# Side-chain replacements in a minibinder against a flatworm protein

The starting design is a 77-residue helical minibinder that lays its second and third helices against a polysaccharide biosynthesis domain-containing protein from Platyhelminthes. All structures and outcomes described here are computed, and none comes from experiment.

Target sequence: MPPELELCWATKAYQHAEIHFNLLCALPDTRLLKLTSLDDVIYQRFEEIFNGMELKSMDELQLKSESSKATWRDFCNEFKEKVDDFNFATLLRLDASKGYDATNTCIVPRIQFLTIEIARNRRGLNDTRTLQKYNKKIS

Starting binder sequence: NDLLKKAKQLLLKGEDDELDEVIEELIREVKYQMKKAERILEEGDGSSEDGREEIFNIAVFLYQAKEFLEEVERRRQ

Modelled complex:
Amino acid sequence: MPPELELCWATKAYQHAEIHFNLLCALPDTRLLKLTSLDDVIYQRFEEIFNGMELKSMDELQLKSESSKATWRDFCNEFKEKVDDFNFATLLRLDASKGYDATNTCIVPRIQFLTIEIARNRRGLNDTRTLQKYNKKIS
Amino acid sequence: NDLLKKAKQLLLKGEDDELDEVIEELIREVKYQMKKAERILEEGDGSSEDGREEIFNIAVFLYQAKEFLEEVERRRQ
């Protein structure tokens, strides 16, 4: 086993995505899912800063525009020393009604992933019955 | 990835010498794909649809290769 493979950010990102998706599919109600000890603070700040942001089906260009990047940079910096691994490369689903696949993922900082998925959970956008359609083994 | 499929088949058949040769190839491919993923992210190309899809496919391959190599190590204990 090459040691660099075990520590590779890409394997960690995919493993994290697999764990997250299995959790979304296994819970009867994702509205109650806690992702961090700071979920309430993160969600409150998200609502204050990103009022009206569409979360169900996101466009990567929307996330990566210069204005969006500037706003997200400032938001993420608020949590720099409060959230472990806040800047780790993390896979984010673009469409919350679908699973992780090649056309429905992008890489974002861990804190951006957490913020979006906390909001998706609390707004009921991570519907377990819908997501279970995509609960297939990757091979 | 054809290498990973071939390696899995050789493990099931118990073809240890041939498996070792394919594992060496697999490790070389793993290292190549790790560098490729880093290059895509450094160049900012991960914002394109093609770059985004390539990153996901690399991540799947690397994770599956890690799981396979762990299984080989377990069987050889």
């Amino acid at each position: 086993m090459p040691p660099e493979l075990e520590l590779c950010w890409a394997t960690k990102a995919y493993q994290h995505a697999e764990i997250h998706f299995n959790l979304l599919c296994a819970l009867p109600d994702t509205r109650l899912l806690k992702l961090t000890s700071l979920d309430d603070v993160i969600y409150q700040r998200f609502e204050e800063i990103f009022n009206g942001m569409e979360l169900k089906s996101m466009d990567e260009l929307q996330l990566k525009s210069e204005s969006s990047k500037a706003t997200w940079r400032d938001f993420c910096n608020e949590f720099k020393e409060k959230v472990d691994d806040f800047n780790f490369a993390t896979l984010l689903r673009l469409d919350a009604s679908k699973g992780y696949d090649a056309t429905n993922t992008c890489i974002v900082p861990r804190i951006q992933f957490l913020t979006i998925e906390i909001a998706r959970n609390r707004r009921g956008l991570n519907d377990t019955r819908t997501l279970q359609k995509y609960n297939k083994k990757i091979s | 990835n054809d290498l990973l499929k071939k390696a899995k088949q050789l493990l099931l058949k118990g073809e240890d010498d041939e498996l070792d040769e394919v594992i060496e190839e697999l490790i070389r491919e793993v290292k190549y794909q790790m560098k490729k993923a880093e290059r895509i992210l450094e160049e900012g190309d991960g914002s394109s649809e093609d770059g985004r899809e390539e990153i996901f496919n690399i991540a799947v391959f690397l994770y599956q290769a890690k799981e396979f190599l762990e299984e080989v190590e377990r069987r050889r204990q």

Binder helix 2 follows the target's N-terminal stretch from P2 to W9. Helix 3 reaches from target M1, past Y14 and E18, to the loop and strand spanning Y100 to I107. Each variant is compared with the template, the best design up to that point. Replaced residues always belong to the binder.

## M34I and L69N

Together, M34I and L69N are predicted to underperform the template. M34 in helix 2 rests against target E4, L5 and C8, and L69 in helix 3 against target M1. The variant cannot be placed reliably, so either branching at 34 or polarity at 69 could be responsible.

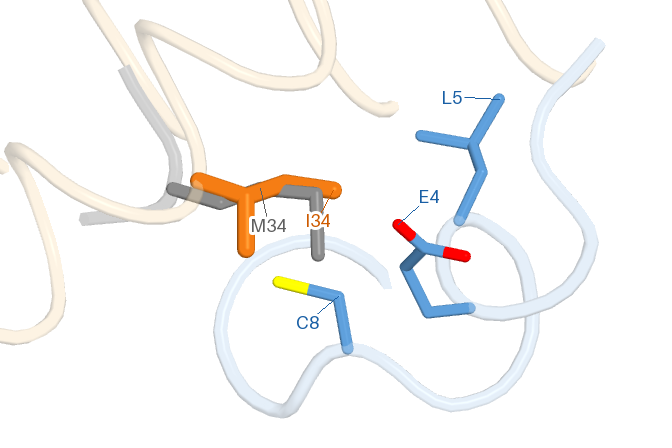
M34I beside target E4, L5 and C8, with the old side chain gray, the new one orange and target residues blue. In every panel, a dashed line is a polar contact in that particular model; the text follows the consensus of the predictions, so the two can differ.

## F56I

In terms of predicted binding, F56I is a step backward. The helix 3 phenylalanine lies among target Y14, Y100, D101, A102 and T105. With isoleucine the binding mode is uncertain, perhaps because a short, branched chain cannot cover the same surface as a flat ring.

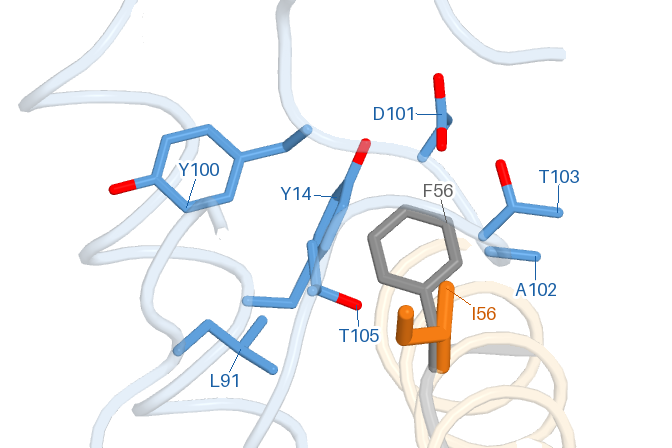
F56I laid onto the earlier pose, near target Y14, L91, Y100 and A102.

## S47Y

For S47Y, the computed verdict on binding is strongly favorable. The loop serine only grazes target E60, whereas tyrosine reaches target L63 and K64, and binder E38 gains contact with target W9. The longer side chain probably covers surface that serine leaves open. This variant becomes the template.

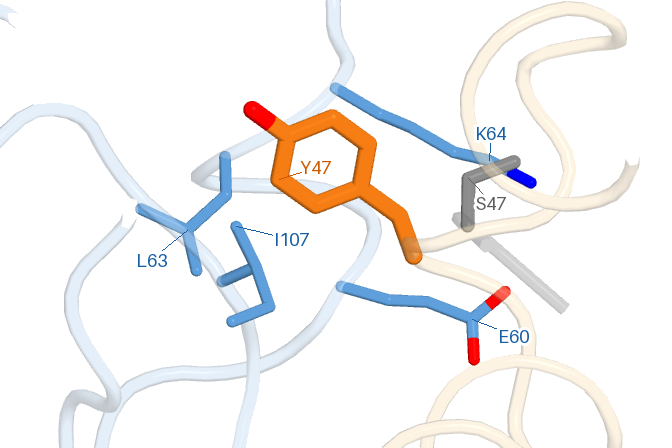
S47Y with target E60, L63, K64 and I107.

## L41T

L41T is predicted to reduce affinity sharply. Both residues touch target W9 from helix 2, but binder E38 loses its contact with that tryptophan. Smaller and more polar, threonine probably shields the indole ring less well.

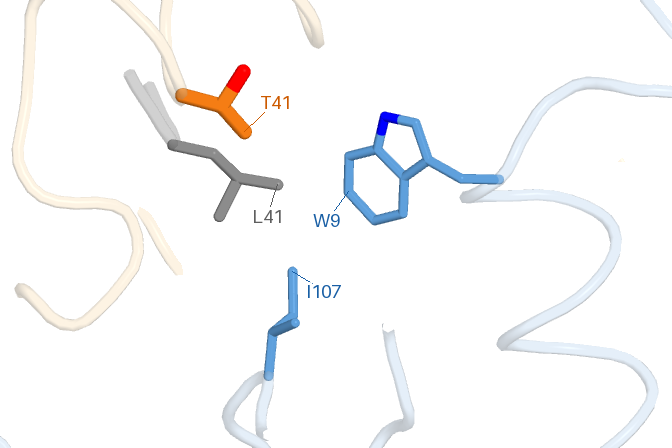
L41T with target W9 and I107.

## M34V and I55V

With M34V and I55V, the modelled interface binds better. V34 keeps target E4 and C8 but gives up L5, while V55 in helix 3 keeps I107 and adds W9. Binder A37 gains a backbone hydrogen bond with target W9, K31 meets target E4, and L41 meets target A89. Meanwhile, E38 loses its hold on W9, and Y47 leaves target L63. Smaller side chains may let the helices settle differently, though neither replacement can be credited alone. Both enter the template.

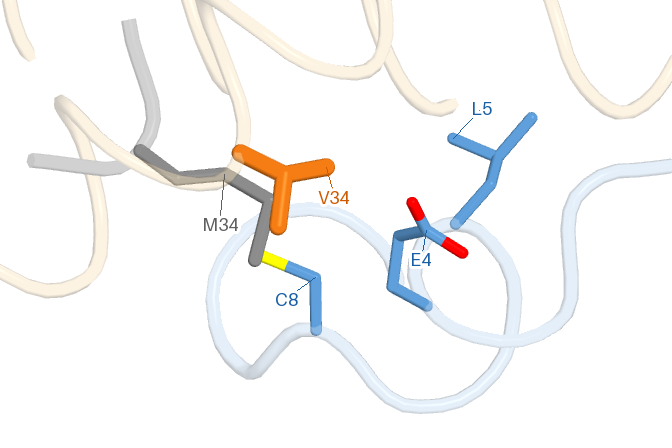
M34V with target E4, L5 and C8.

## Y47Q

Y47Q is predicted to roughly match the template. The tyrosine now leans on target I107, whereas glutamine only brushes E60, K64 and I107. The contacts do not explain the tie, but it suggests that a ring is dispensable here. Y47 stays.

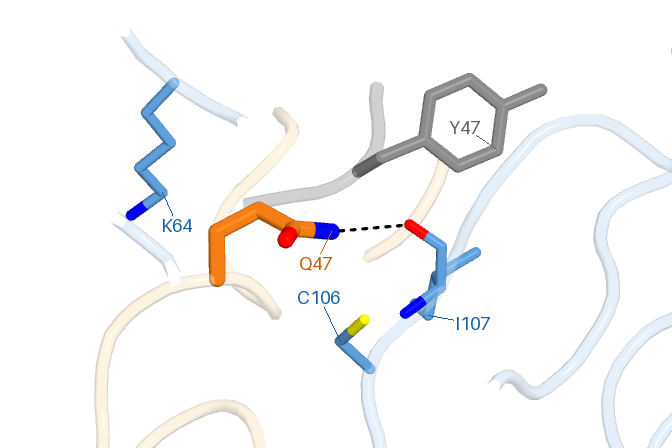
Y47Q near target K64, C106 and I107, with the old binder laid onto the new pose.

## L41E and A65N

For predicted binding, L41E with A65N is a large step backward. L41 contacts target W9 and A89, while A65 in helix 3 scarcely reaches target L5. No dependable arrangement emerges for the variant. A charge at the nonpolar patch is a plausible cause, consistent with L41T, but asparagine could also weaken the helix.

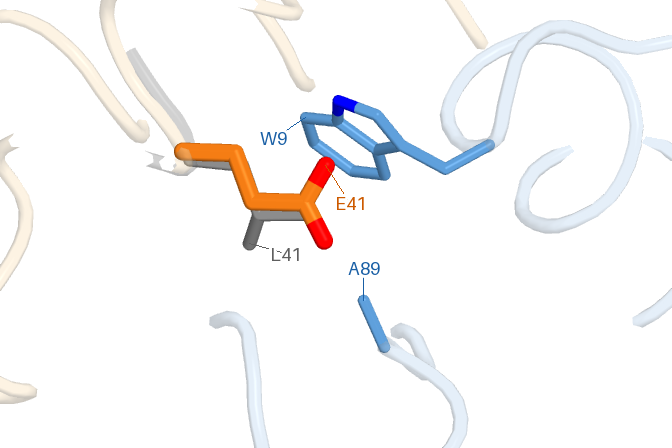
L41E laid onto the earlier pose, beside target W9 and A89.

## E38M and K66H

The computed assessment of E38M with K66H is strongly unfavorable. In this template, E38 in helix 2 only skims target W9, while K66 in helix 3 lies along target L5, E6 and T11. The variant's placement is unresolved. Histidine lacks lysine's reach and methionine lacks glutamate's charge, but their effects cannot be separated.

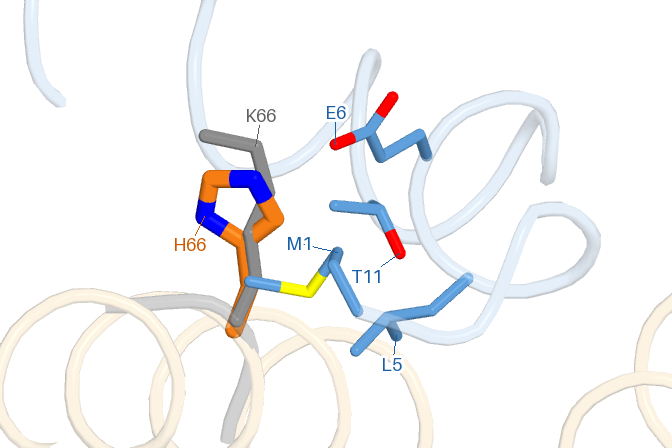
K66H with target M1, L5, E6 and T11.

## Y47E and A59W

Y47E and A59W together are expected to lower affinity greatly. Y47 touches target I107, and A59 in helix 3 sits against target A10. The variant has no trustworthy fit. Tryptophan may be too large for a gap that alanine fills, although the new charge at 47 could contribute.

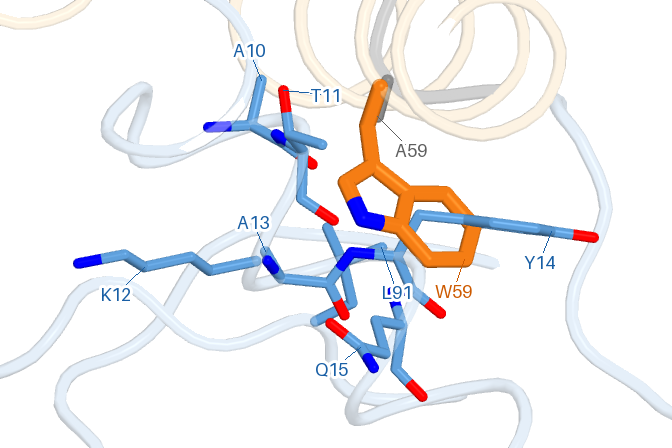
A59W laid onto the earlier pose, near target A10, T11, Y14 and L91.

## R52Y

The R52Y variant is modelled as binding far worse. From helix 3, R52 forms a salt bridge with target E60, touches T105 and donates a hydrogen bond to the T103 backbone. Tyrosine leaves the complex poorly defined, probably because it cannot reproduce arginine's charge and flexible reach.

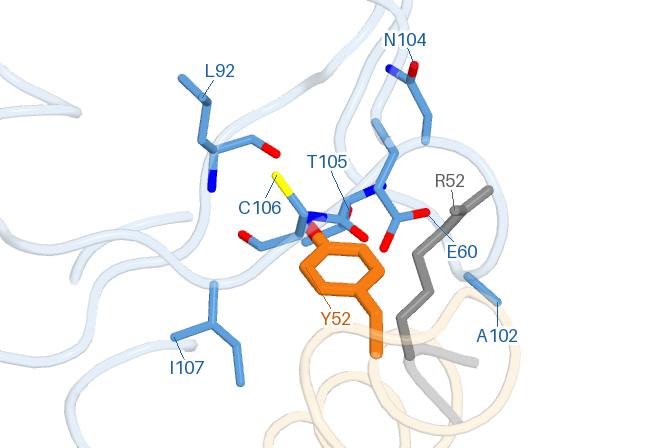
R52Y laid onto the earlier pose, near target E60, T105 and C106.

## F56M

F56M is predicted to fall far short of the template. Phenylalanine still occupies the site between target Y14 and the Y100 loop, and with methionine no clear docking geometry is found. Taken with F56I, this suggests that the site needs the ring's shape as well as hydrophobicity.

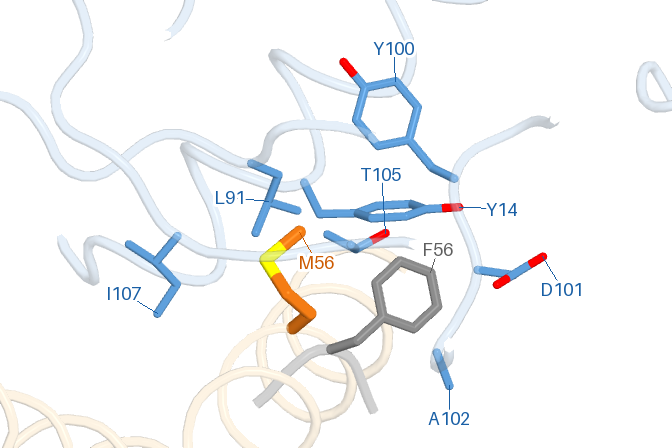
F56M laid onto the earlier pose, among target Y14, L91, Y100, A102 and T105.

## Y63E and E73K

In predicted binding, Y63E with E73K is a major setback. Both positions lie in helix 3: Y63 covers target Y14 and Q15 and hydrogen-bonds to E18, while E73 hydrogen-bonds to the target M1 backbone. The variant's position is uncertain. Glutamate at 63 might repel E18, and lysine cannot accept a hydrogen bond as E73 can, so either may contribute.

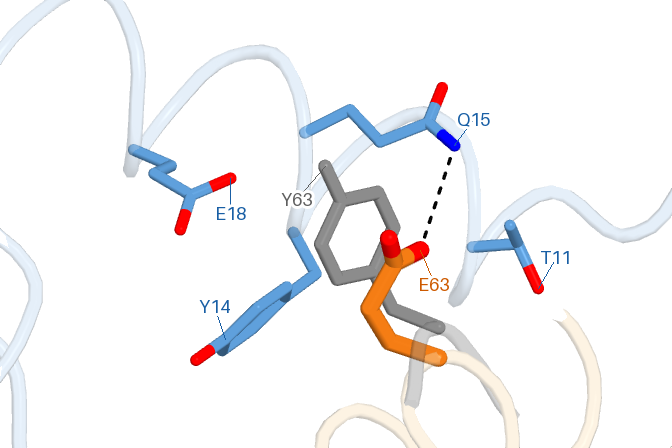
Y63E with target T11, Y14, Q15 and E18.

## A37I and V55F

The prediction for A37I with V55F is strongly unfavorable to binding. A37 in helix 2 touches target W9 and shares a backbone hydrogen bond with it, whereas isoleucine merely grazes A10. F55 keeps target W9 and I107 and adds A10 and L91. Despite this and some gains elsewhere, binder V34, L41 and Y63 lose contact with target C8, A89 and E18, respectively. The combined bulk may push the helices out of register.

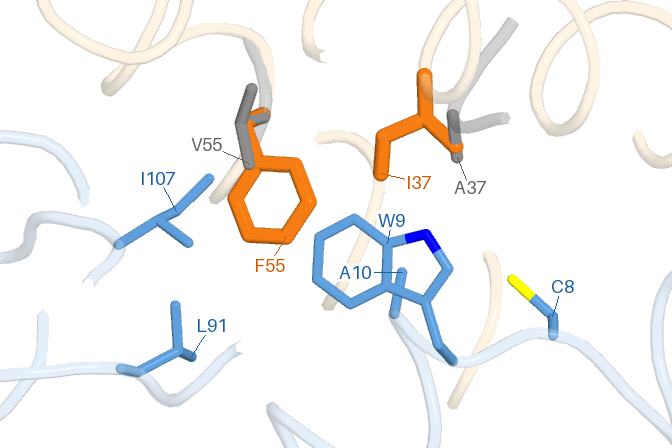
V55F and A37I with target C8, W9, A10, L91 and I107.

## D50R and L62A

D50R with L62A is predicted to enhance affinity. Both lie in helix 3, where neither residue at 50 makes lasting contact with the target. L62 rests on target L5, while alanine only lightly meets L5, A10 and T11. Binder K31 gains a salt bridge with target E4, V34 shifts from E4 to W9, and E38 hydrogen-bonds to W9. The A37 hydrogen bond and the L41 contact with target A89 disappear. Relieved crowding or altered overall charge could explain the gain. Both replacements join the template.

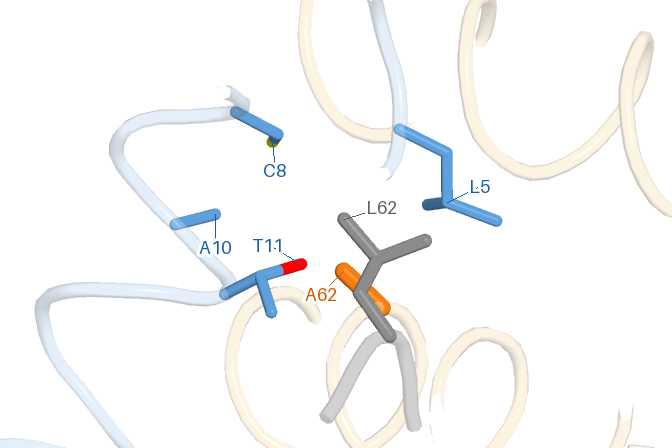
L62A with target L5, C8, A10 and T11.

## E38H

With E38H, the computed interface binds worse. Glutamate lies against target W9 and hydrogen-bonds to it, whereas histidine hardly reaches it. The lost bond probably outweighs a new contact between binder V34 and target A10.

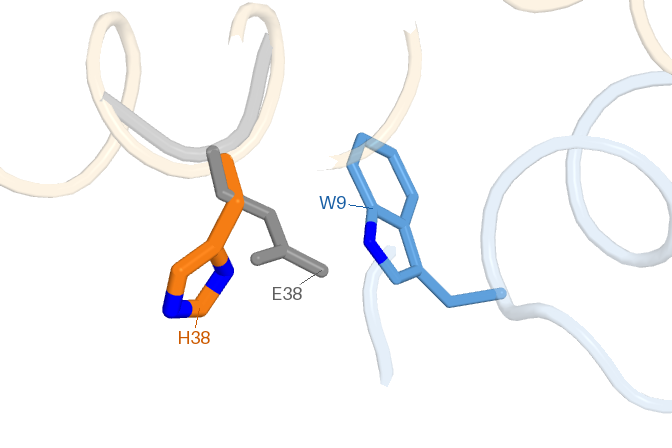
E38H beside target W9.

## E38L and K66I

E38L with K66I is predicted to underperform the template by a wide margin. Leucine cannot supply the side-chain hydrogen bond to target W9, and isoleucine is shorter than K66, which now spans target M1 and T11. The variant cannot be positioned with confidence, and either loss may matter.

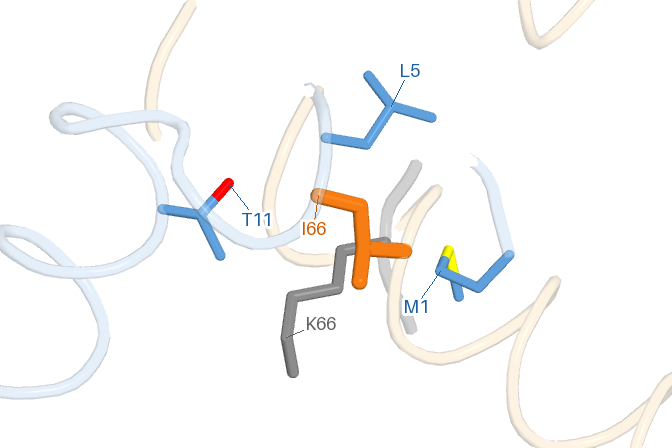
K66I with target M1, L5 and T11.

## The resulting design

The best design carries M34V, S47Y, D50R, I55V and L62A. It is predicted to bind far better than the start, with a confidently modelled interface.

Final binder sequence: NDLLKKAKQLLLKGEDDELDEVIEELIREVKYQVKKAERILEEGDGYSERGREEVFNIAVFAYQAKEFLEEVERRRQ

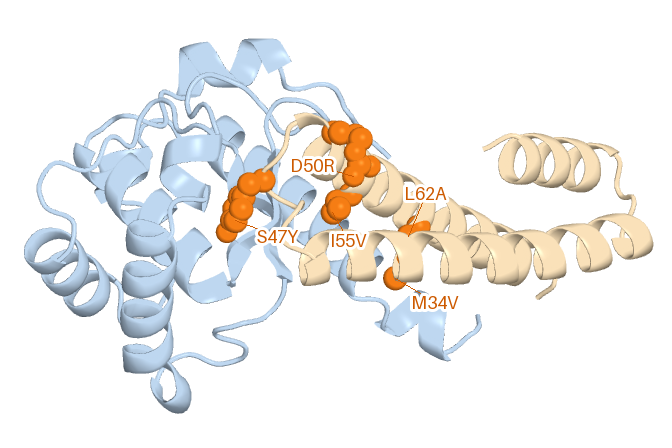
The final complex, with the target pale blue, the binder pale orange and side chains that differ from the start as orange spheres.

## What the target asks of a binder

The predictions favor enclosing target W9 with compact nonpolar residues at binder positions 34 and 37, leucine at 41 and a hydrogen-bonding glutamate at 38. On helix 3, they favor phenylalanine at 56, between target Y14 and the Y100 loop, and arginine at 52, which retains its bond to the target T103 backbone although the E60 salt bridge is absent from the final model. At loop position 47, tyrosine is preferred to serine, and glutamine does about as well in the template tested.

Evidence from paired replacements is less certain. It supports small side chains at 37, 55, 59 and 62, and keeping Y63 near target E18, along with K66, L69 and E73 near target M1. The predictions argue against polar residues at 41, aliphatic substitutes at 56, giving up R52 or E38, and adding bulk where the helices already approach target W9 and A10 closely.